# A minibinder for an actinomycete NAD(P)H-binding protein

The target is an NAD(P)H-binding protein from Actinomycetes, and the sequence used here may represent a single domain of it.

Target sequence: MRVFLAGATGAIGRRLVPLLTANGHEVIGTTRSPDKGESLRRLGAEPVVMDGLDRGAVLQAVTGAEPDIVIQQQTALSGKLNMRRFDQSFAVTNELRIRGTQYLLEAAIAAGASRLLAQSYTGRPMVWF

The binder has 63 residues and starts from this sequence: QNYEEEDYEVMIRGHEVLVKPLKNKDSGRPLRVIIFSLSSPEKLSPEERAKIWEEIFEIFAGQ

Backbone model:
Amino acid sequence: MRVFLAGATGAIGRRLVPLLTANGHEVIGTTRSPDKGESLRRLGAEPVVMDGLDRGAVLQAVTGAEPDIVIQQQTALSGKLNMRRFDQSFAVTNELRIRGTQYLLEAAIAAGASRLLAQSYTGRPMVWF
Amino acid sequence: QNYEEEDYEVMIRGHEVLVKPLKNKDSGRPLRVIIFSLSSPEKLSPEERAKIWEEIFEIFAGQ
């Protein structure tokens, strides 16, 4: 299957890519950083640079990938927490979970994908409409 | 909202939430949205979390 993995360079995403490719899936992985494209290719993913809070960029990236499945793994907590900016780091992560998932949902519909996979971070089910 | 024309159903099964498909208006394919929750994600290593994601993927890719 063709898999669009939003947030592929994070702790989970970078470990998920080789698991998916080992099962014969084609992975298109996103990063916010243009310089992480080489690391994604080494993991076996086709890199796409994308800001997950830019609706137009998300729509273009997902439709251009023509995926069967979209996976949300975007977070701003991909390393050491900045203790001075701790509240801002969590605010950006919440924006990626809510708005980022909404943009991926819109893009997956437009691209004709069959599935969107996401995780709730509140410990309670979240419904996006 | 465009999605209000679609049937929507949320099912909670252990550590997962299943969503009844929303139809993709122009592609003709239904979209399934799966949102799941882990009961103690802080107790899992990144490797264990990635394996759970692969397991969820395999379940829903086989449908």

The site spans the target's helical residues from I12 to N23 and from L105 to I109, strand residues including V3, I69, I71 and R115 through S120, and loop residues such as M1, H25, Y121 and F129. Much of it is hydrophobic, with positive charges at R15 and R115.

All structures and binding outcomes described here are computational estimates, and none has been measured. Each variant is made from the incumbent, the best design up to that point, and compared with it. The first incumbent is the starting design, which the model cannot place on the target with confidence.

1. E54D, in the binder's helix, is expected to give a weaker binder. The mutation shortens an acidic side chain by one methylene group and keeps its charge. Neither design has a reliable placement on the target, so no particular contact can be blamed. The starting design remains the incumbent.

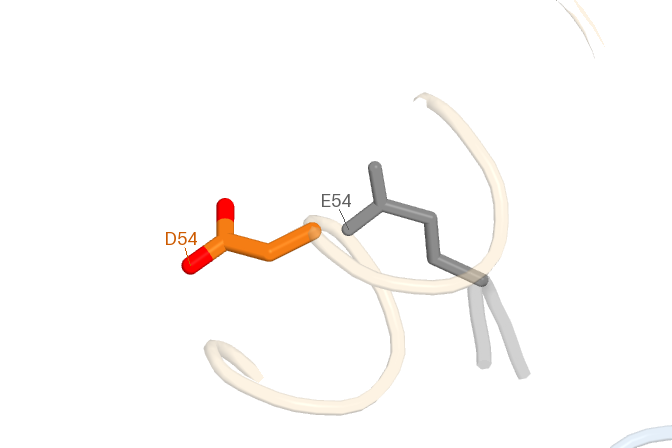
E54D, with the old binder laid onto the new pose and the old side chain in gray and the new in orange; target residues, blue in these close-ups, are too distant to be drawn here. Dashes in these pictures mark polar contacts in a single prediction; the text goes by what most predictions agree on, which may be fewer bonds.

2. With I35T+Q63Y, predicted binding is reduced. The binder's third strand exchanges a hydrophobic side chain for a smaller, polar one, and its last residue becomes aromatic. The binding mode is still uncertain, which leaves the effect of each mutation unexplained. Both are dropped.

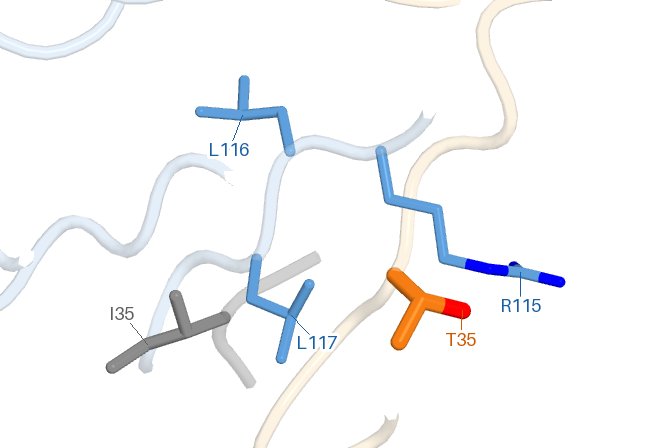
I35T beside target R115, L116 and L117, with the old binder laid onto the new pose.

3. E47R is expected to reduce affinity. It reverses a charge near the start of the binder's helix. An added positive charge could be unwelcome near the target's R15, but with no dependable pose before or after, that is conjecture. The binder keeps E47.

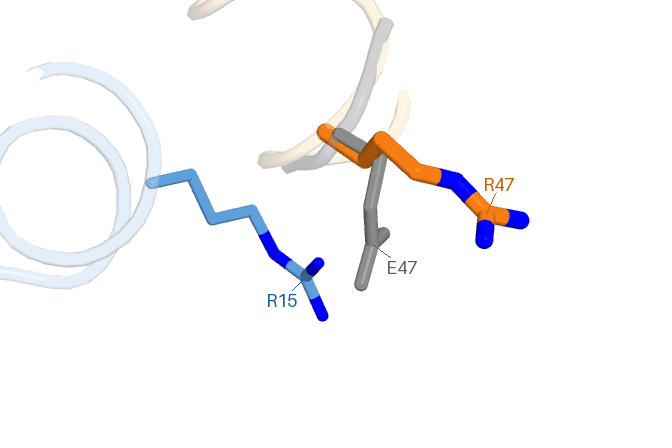
E47R and target R15.

4. E54F is predicted to stabilize the complex. The binder now takes up a defined position, with the new phenylalanine lying against L19, L20 and N23 of a target helix. This largely nonpolar surface offers no positive partner for a carboxylate, whereas an aromatic ring can cover the leucines and shield them from water. That probably explains why phenylalanine helps where aspartate does not. In this pose the binder's third strand also pairs, backbone to backbone, with the target segment from S114 to S120. The variant becomes the incumbent.

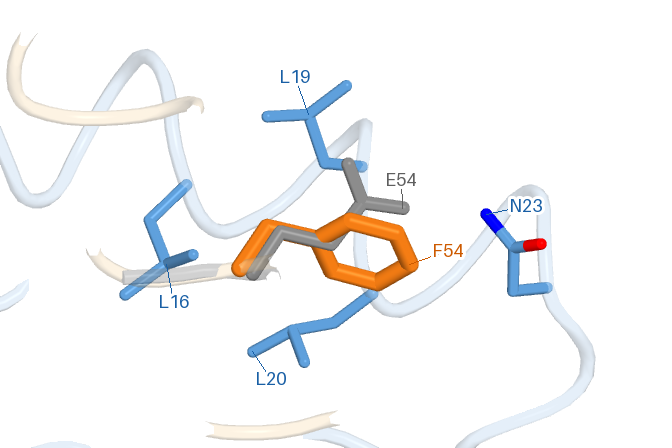
E54F with target L16, L19, L20 and N23.

5. The R32E+I34D variant, altered twice in the binder's third strand, is expected to be a weaker binder. In the incumbent, binder R32 makes backbone hydrogen bonds to target S114 and L116, while I34 makes them to L116 and A118 and rests its side chain on L117. The variant loses the defined pose. Glutamate might have relieved the repulsion between binder R32 and target R115, but aspartate is a poor strand former and puts a charge beside a leucine. I34D is thus the likelier cause, although the two are not separated, and neither is kept.

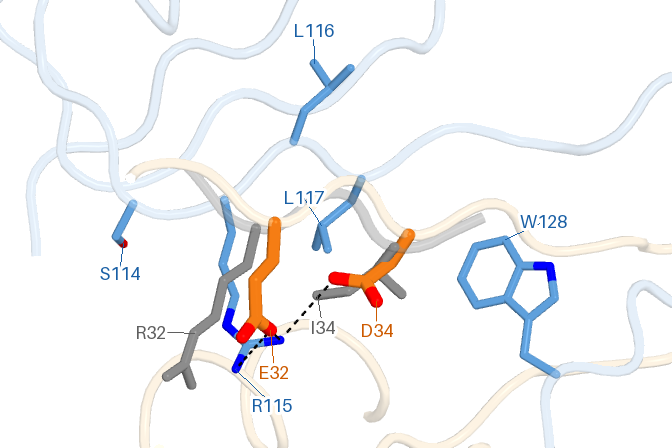
R32E+I34D with target S114, R115, L116, L117 and W128.

6. L31S+F36Y makes the design less likely to bind, by the model. The binder's L31, in the loop entering the third strand, nestles among target L105, A108, I109 and S114 through L116. Its F36 lies over target L117 through Q119 and hydrogen bonds through its backbone to A118 and S120. After the mutations the binder can no longer be placed reliably. Serine gives up most of leucine's nonpolar surface, and tyrosine adds a hydroxyl that needs room and a partner, so either could be responsible. The incumbent stands.

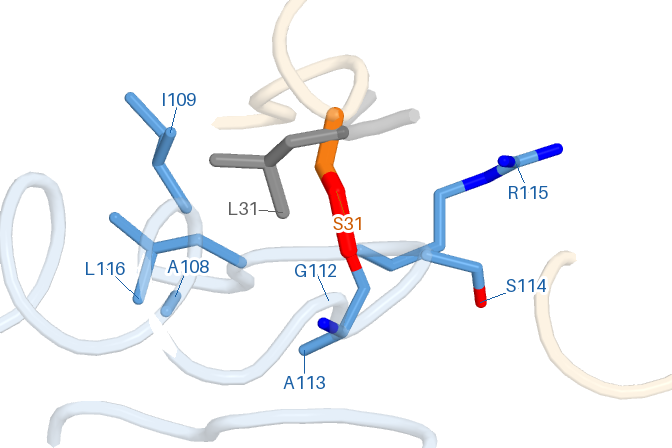
L31S with target A108, I109 and G112 through L116.

7. A50E+K51R, in the binder's helix, is expected to reduce affinity sharply. Binder A50 sits against target R15, while K51 only grazes L19, and the variant has no settled pose. A glutamate near R15 looks attractive on charge alone, but the space occupied by alanine's methyl group may be too tight for it. The lysine-to-arginine change is more conservative, though a contribution from it cannot be excluded. Both are discarded.

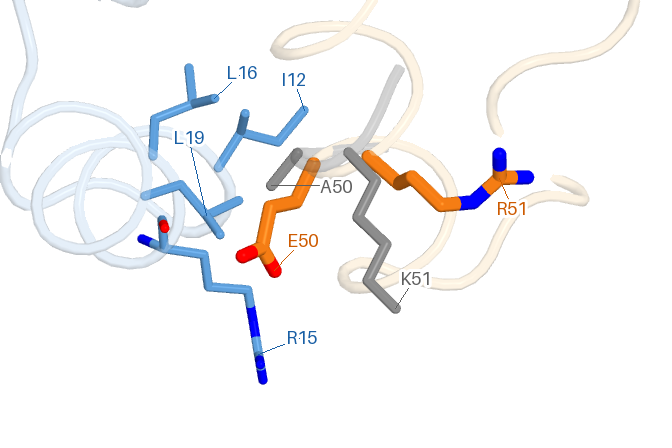
A50E+K51R with target I12, R15, L16 and L19.

8. I34L+R49D leaves predicted binding essentially unchanged. Leucine in the binder's strand preserves the backbone bonds to target L116 and A118 and the side-chain contact with L117. Aspartate in the helix touches target I12, as arginine does. Elsewhere, binder N24, R32 and V33 gain contacts with target I109, R115 and F129, respectively, while L31 leaves A108. Position 34 appears to accept another aliphatic residue, but with no clear gain the incumbent is retained.

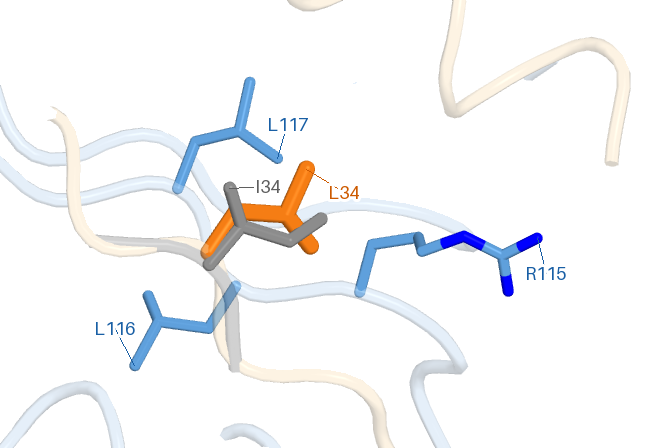
I34L with target R115, L116 and L117.

9. With Y8R+G62L, predicted binding is greatly improved. Position 8, in the binder's first strand, makes no persistent contact with the target as either residue. Near the binder's C-terminus, G62 makes none either, but the leucine replacing it reaches target H25. Binder L18, N24 and R32 also come against target P125, I109 and R115, respectively, while L31 parts from A108 and P46 from A11. The simplest reading is that leucine extends the nonpolar interface beyond the end of the helix, although Y8R could act indirectly through the binder's fold. Both mutations pass into the new incumbent.

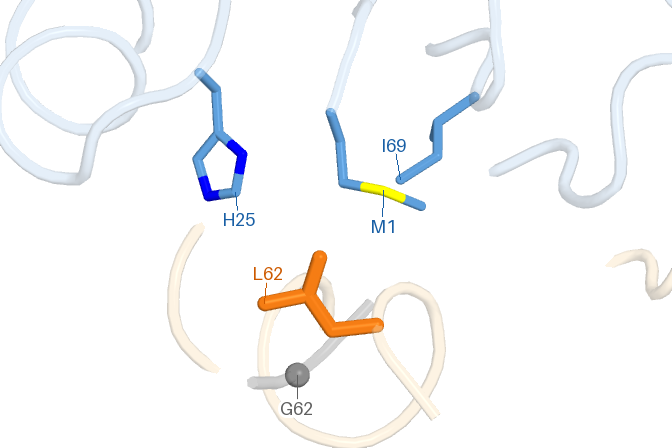
G62L with target M1, H25 and I69.

10. R32D+R49Q is expected to bind about as well as the incumbent. Aspartate keeps the binder strand's backbone bonds to target S114 and L116 and replaces the like-charge pairing with R115 by a salt bridge. Glutamine in the helix still touches target I12. The binder regains its contacts with target A108 and A11, but L31 leaves target R115, I35 leaves F129, and S37 loses a hydrogen bond to the backbone of G123. These losses, or the cost of desolvating the charges, may offset the salt bridge. The pair is not adopted.

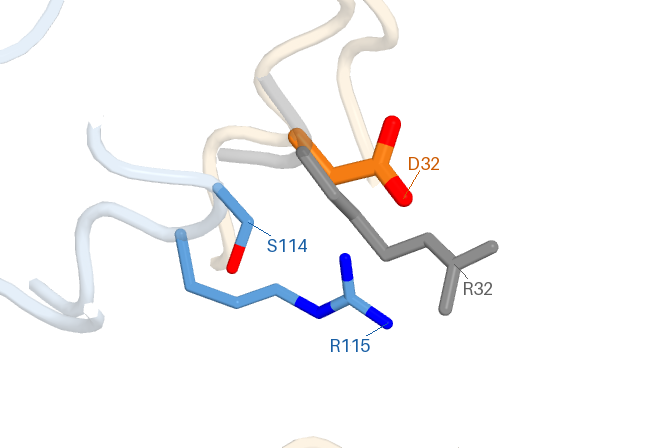
R32D with target S114 and R115.

11. L44V, in the loop before the binder's helix, is predicted to destabilize the complex. Neither residue makes lasting contact with the target, yet binder I35 loses its hold on target P125 and F129, and F36 no longer lies against A118. The effect seems indirect: the shorter, β-branched valine may alter how the binder's helix and strand sit together. L44 stays.

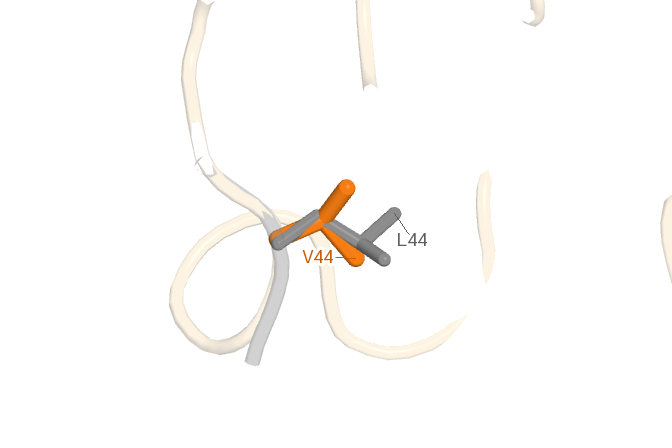
L44V, with no target residue near enough to be drawn.

12. The E47M+A50W variant is expected to be a much weaker binder. Both positions are in the binder's helix, where E47 forms a salt bridge with target R15 and A50 touches the same residue. Methionine gives up the bridge and makes no regular contact. Tryptophan reaches both R15 and L19, but binder P46 separates from target R15, and W53 and F54 both lose target L16. The bulky indole probably wedges the helices apart, in keeping with the idea that position 50 has little room, though the lost bridge may matter too. Neither mutation is carried forward.

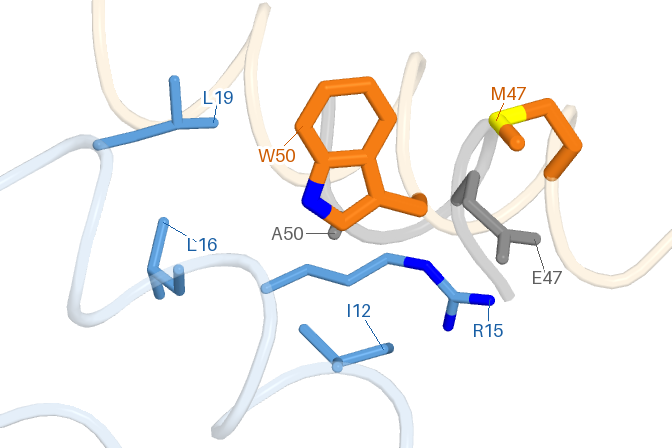
E47M+A50W with target I12, R15, L16 and L19.

13. For E16L+R49V, predicted binding is about the same. In the binder's second strand, E16 brushes target R124 and P125, and leucine merely brushes G123, so it probably buries little surface. Valine in the helix maintains the contact with target I12, which evidently does not require arginine. Binder L22 meets target F129 as I35 leaves it, and L62 adds a contact with target M1. The incumbent is unchanged.

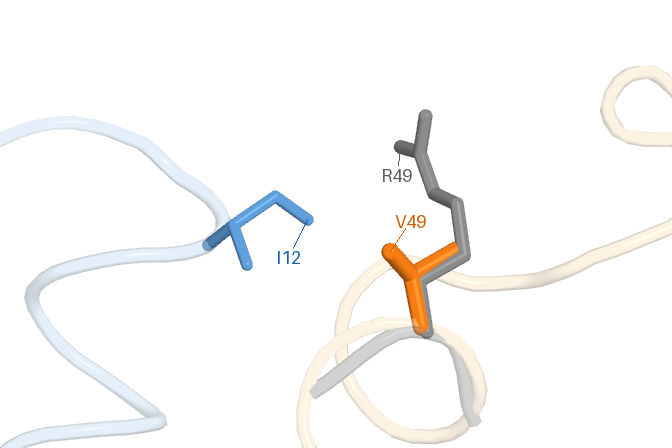
R49V and target I12.

14. P46F, at the start of the binder's helix, has no appreciable effect on predicted affinity. Proline touches target R15, and phenylalanine touches both R15 and A11, while binder S37 loses its hydrogen bond to the backbone of target G123. There seems to be room for a ring here, but the wider contact brings no net benefit, and P46 is retained.

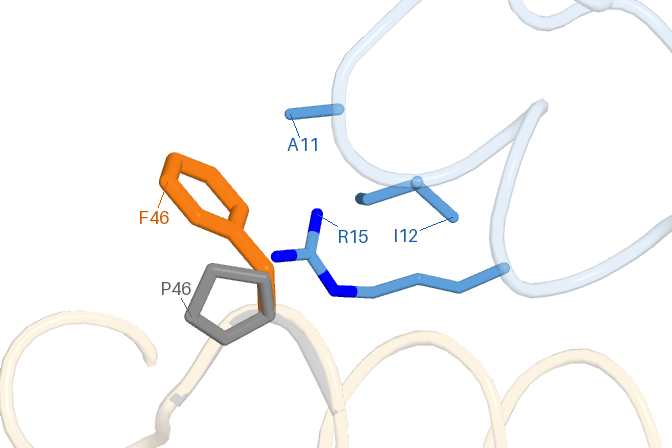
P46F with target A11, I12 and R15.

15. R29I+P30N, in the loop before the binder's third strand, is expected to enhance affinity. Arginine only skims target G112, whereas isoleucine settles against F129. Asparagine, like proline, stays at the fringe of target A113 and S114. The surrounding contacts are rearranged: binder N24 moves from target I109 to F129, L31 gains A108 and A113, and L18 and K20 lose P125 and F129, respectively. Isoleucine plausibly supplies a nonpolar partner for the aromatic ring, and removing proline may let the loop adjust, but the credit cannot be divided. This variant becomes the incumbent.

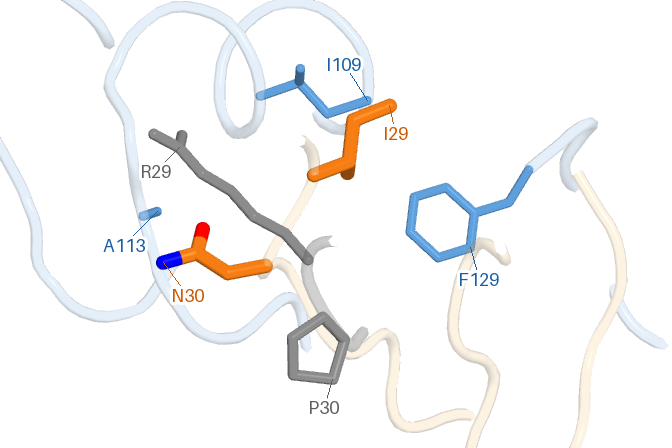
R29I+P30N with target I109, A113 and F129, the old binder laid onto the new pose.

16. P41H+R49M lowers the predicted affinity. The binder's loop residue P41 lightly touches target Q119 and Y121, and histidine does not maintain that contact. Methionine still meets target I12 but cannot reproduce the hydrogen bond that R49 makes to target Y121 in this incumbent. Binder I34 gains a contact with target R115, while N24 and I29 lose F129 and L31 loses A108. Since other replacements of R49 are tolerated in earlier backgrounds, the cause may be the histidine, the missing hydrogen bond, or both. The pair is set aside.

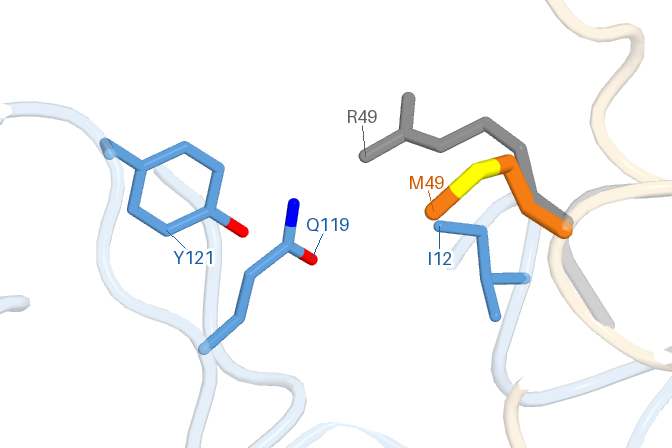
R49M with target I12, Q119 and Y121.

17. N30D is predicted to destabilize the complex. Aspartate is nearly the same shape as asparagine and stays just as marginally in contact with target A113 and S114. However, binder N24 and I29 release target F129, and L31 releases A108. New contacts from binder L22 and I35 to target F129, and from S37 to S120, apparently do not compensate. The added charge may shift the loop, but the direct contacts at position 30 do not explain the result. N30 is kept.

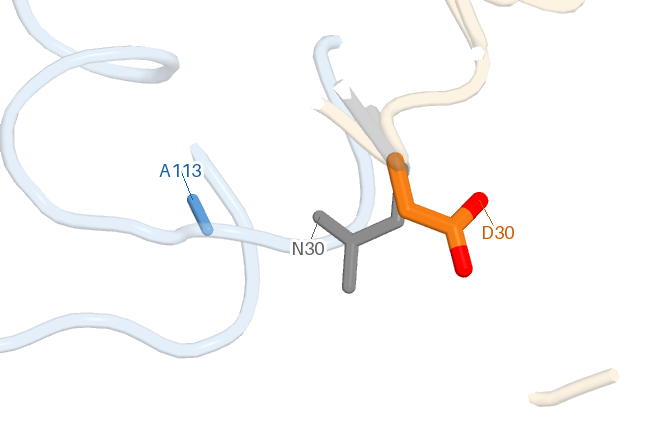
N30D and target A113.

18. With R32D+Q63N, the design is less likely to bind, by the model. Aspartate again preserves the strand's backbone bonds and forms a salt bridge with target R115. At the binder's C-terminus, a glancing contact with R115 becomes a hydrogen bond involving the backbone. Binder K20, I34 and I35 gain target F129, R115 and W128, respectively, but N24 and I29 lose F129 and L31 loses A113. The polar gains seem not to repay the disturbance of the loop, though neither mutation is isolated. The incumbent is retained.

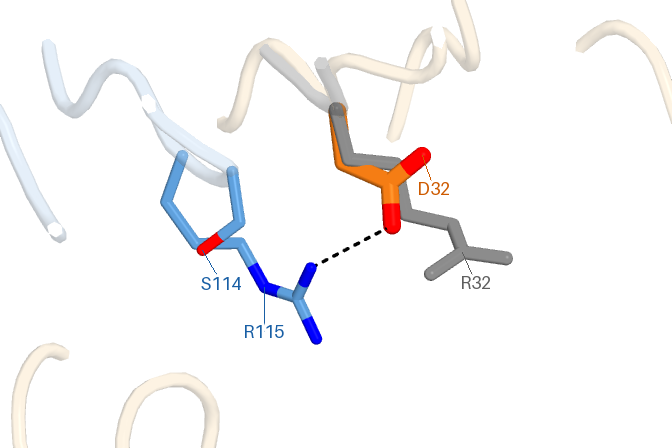
R32D with target S114 and R115.

The best design overall is variant 15, which carries Y8R+R29I+P30N+E54F+G62L. It has a confidently modelled interface and is expected to be a much stronger binder than the starting design.

Final sequence: QNYEEEDREVMIRGHEVLVKPLKNKDSGINLRVIIFSLSSPEKLSPEERAKIWFEIFEIFALQ

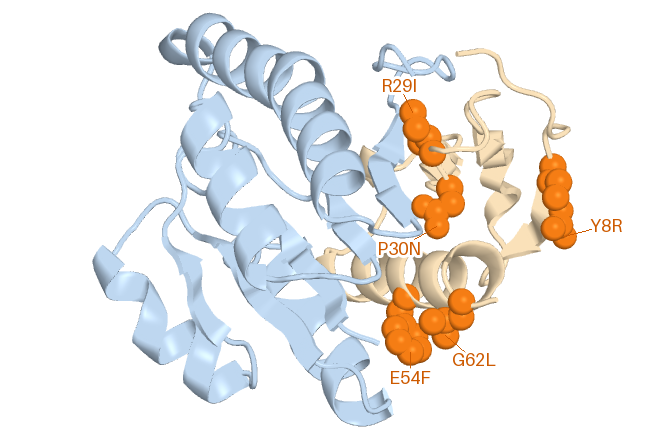
The final complex, with the target in pale blue, the binder in pale orange and the side chains that differ from the start as orange spheres.

The predictions favor a binder that pairs a strand with the target's S114 to S120 segment and lays a helix across the neighboring hydrophobic surface. Binder positions 32, 34 and 36 supply the backbone hydrogen bonds, with isoleucine or leucine at 34 covering target L117 and phenylalanine retained at 36. On the helix, large hydrophobic residues carry the interface. W53 lies among target I12, L16, I71 and L117 and hydrogen bonds to Q119, F54 covers L16, L19 and L20, and F57 reaches V3, L20, I69 and I71. Of these, only position 54 is varied, and there the aromatic ring is preferred to either acidic residue.

At the margins, the favored designs have nonpolar residues at binder position 62, against target M1 and H25, and at 29 and 31, against F129 and A108. Beside target R15 they keep a small residue at 50 and a glutamate at 47. Positions 46 and 49 appear more permissive, although the final R49 contributes a hydrogen bond to target Y121.

The predictions argue against acidic residues at binder positions 30 and 54 and against valine at 44. Less directly, because the mutations come in pairs, they disfavor charge at 34, a small polar residue at 31 and bulk at 50. A salt bridge from position 32 to target R115 brings no predicted gain in either variant that forms it, so the favored course is to preserve the strand pairing and the hydrophobic packing around it.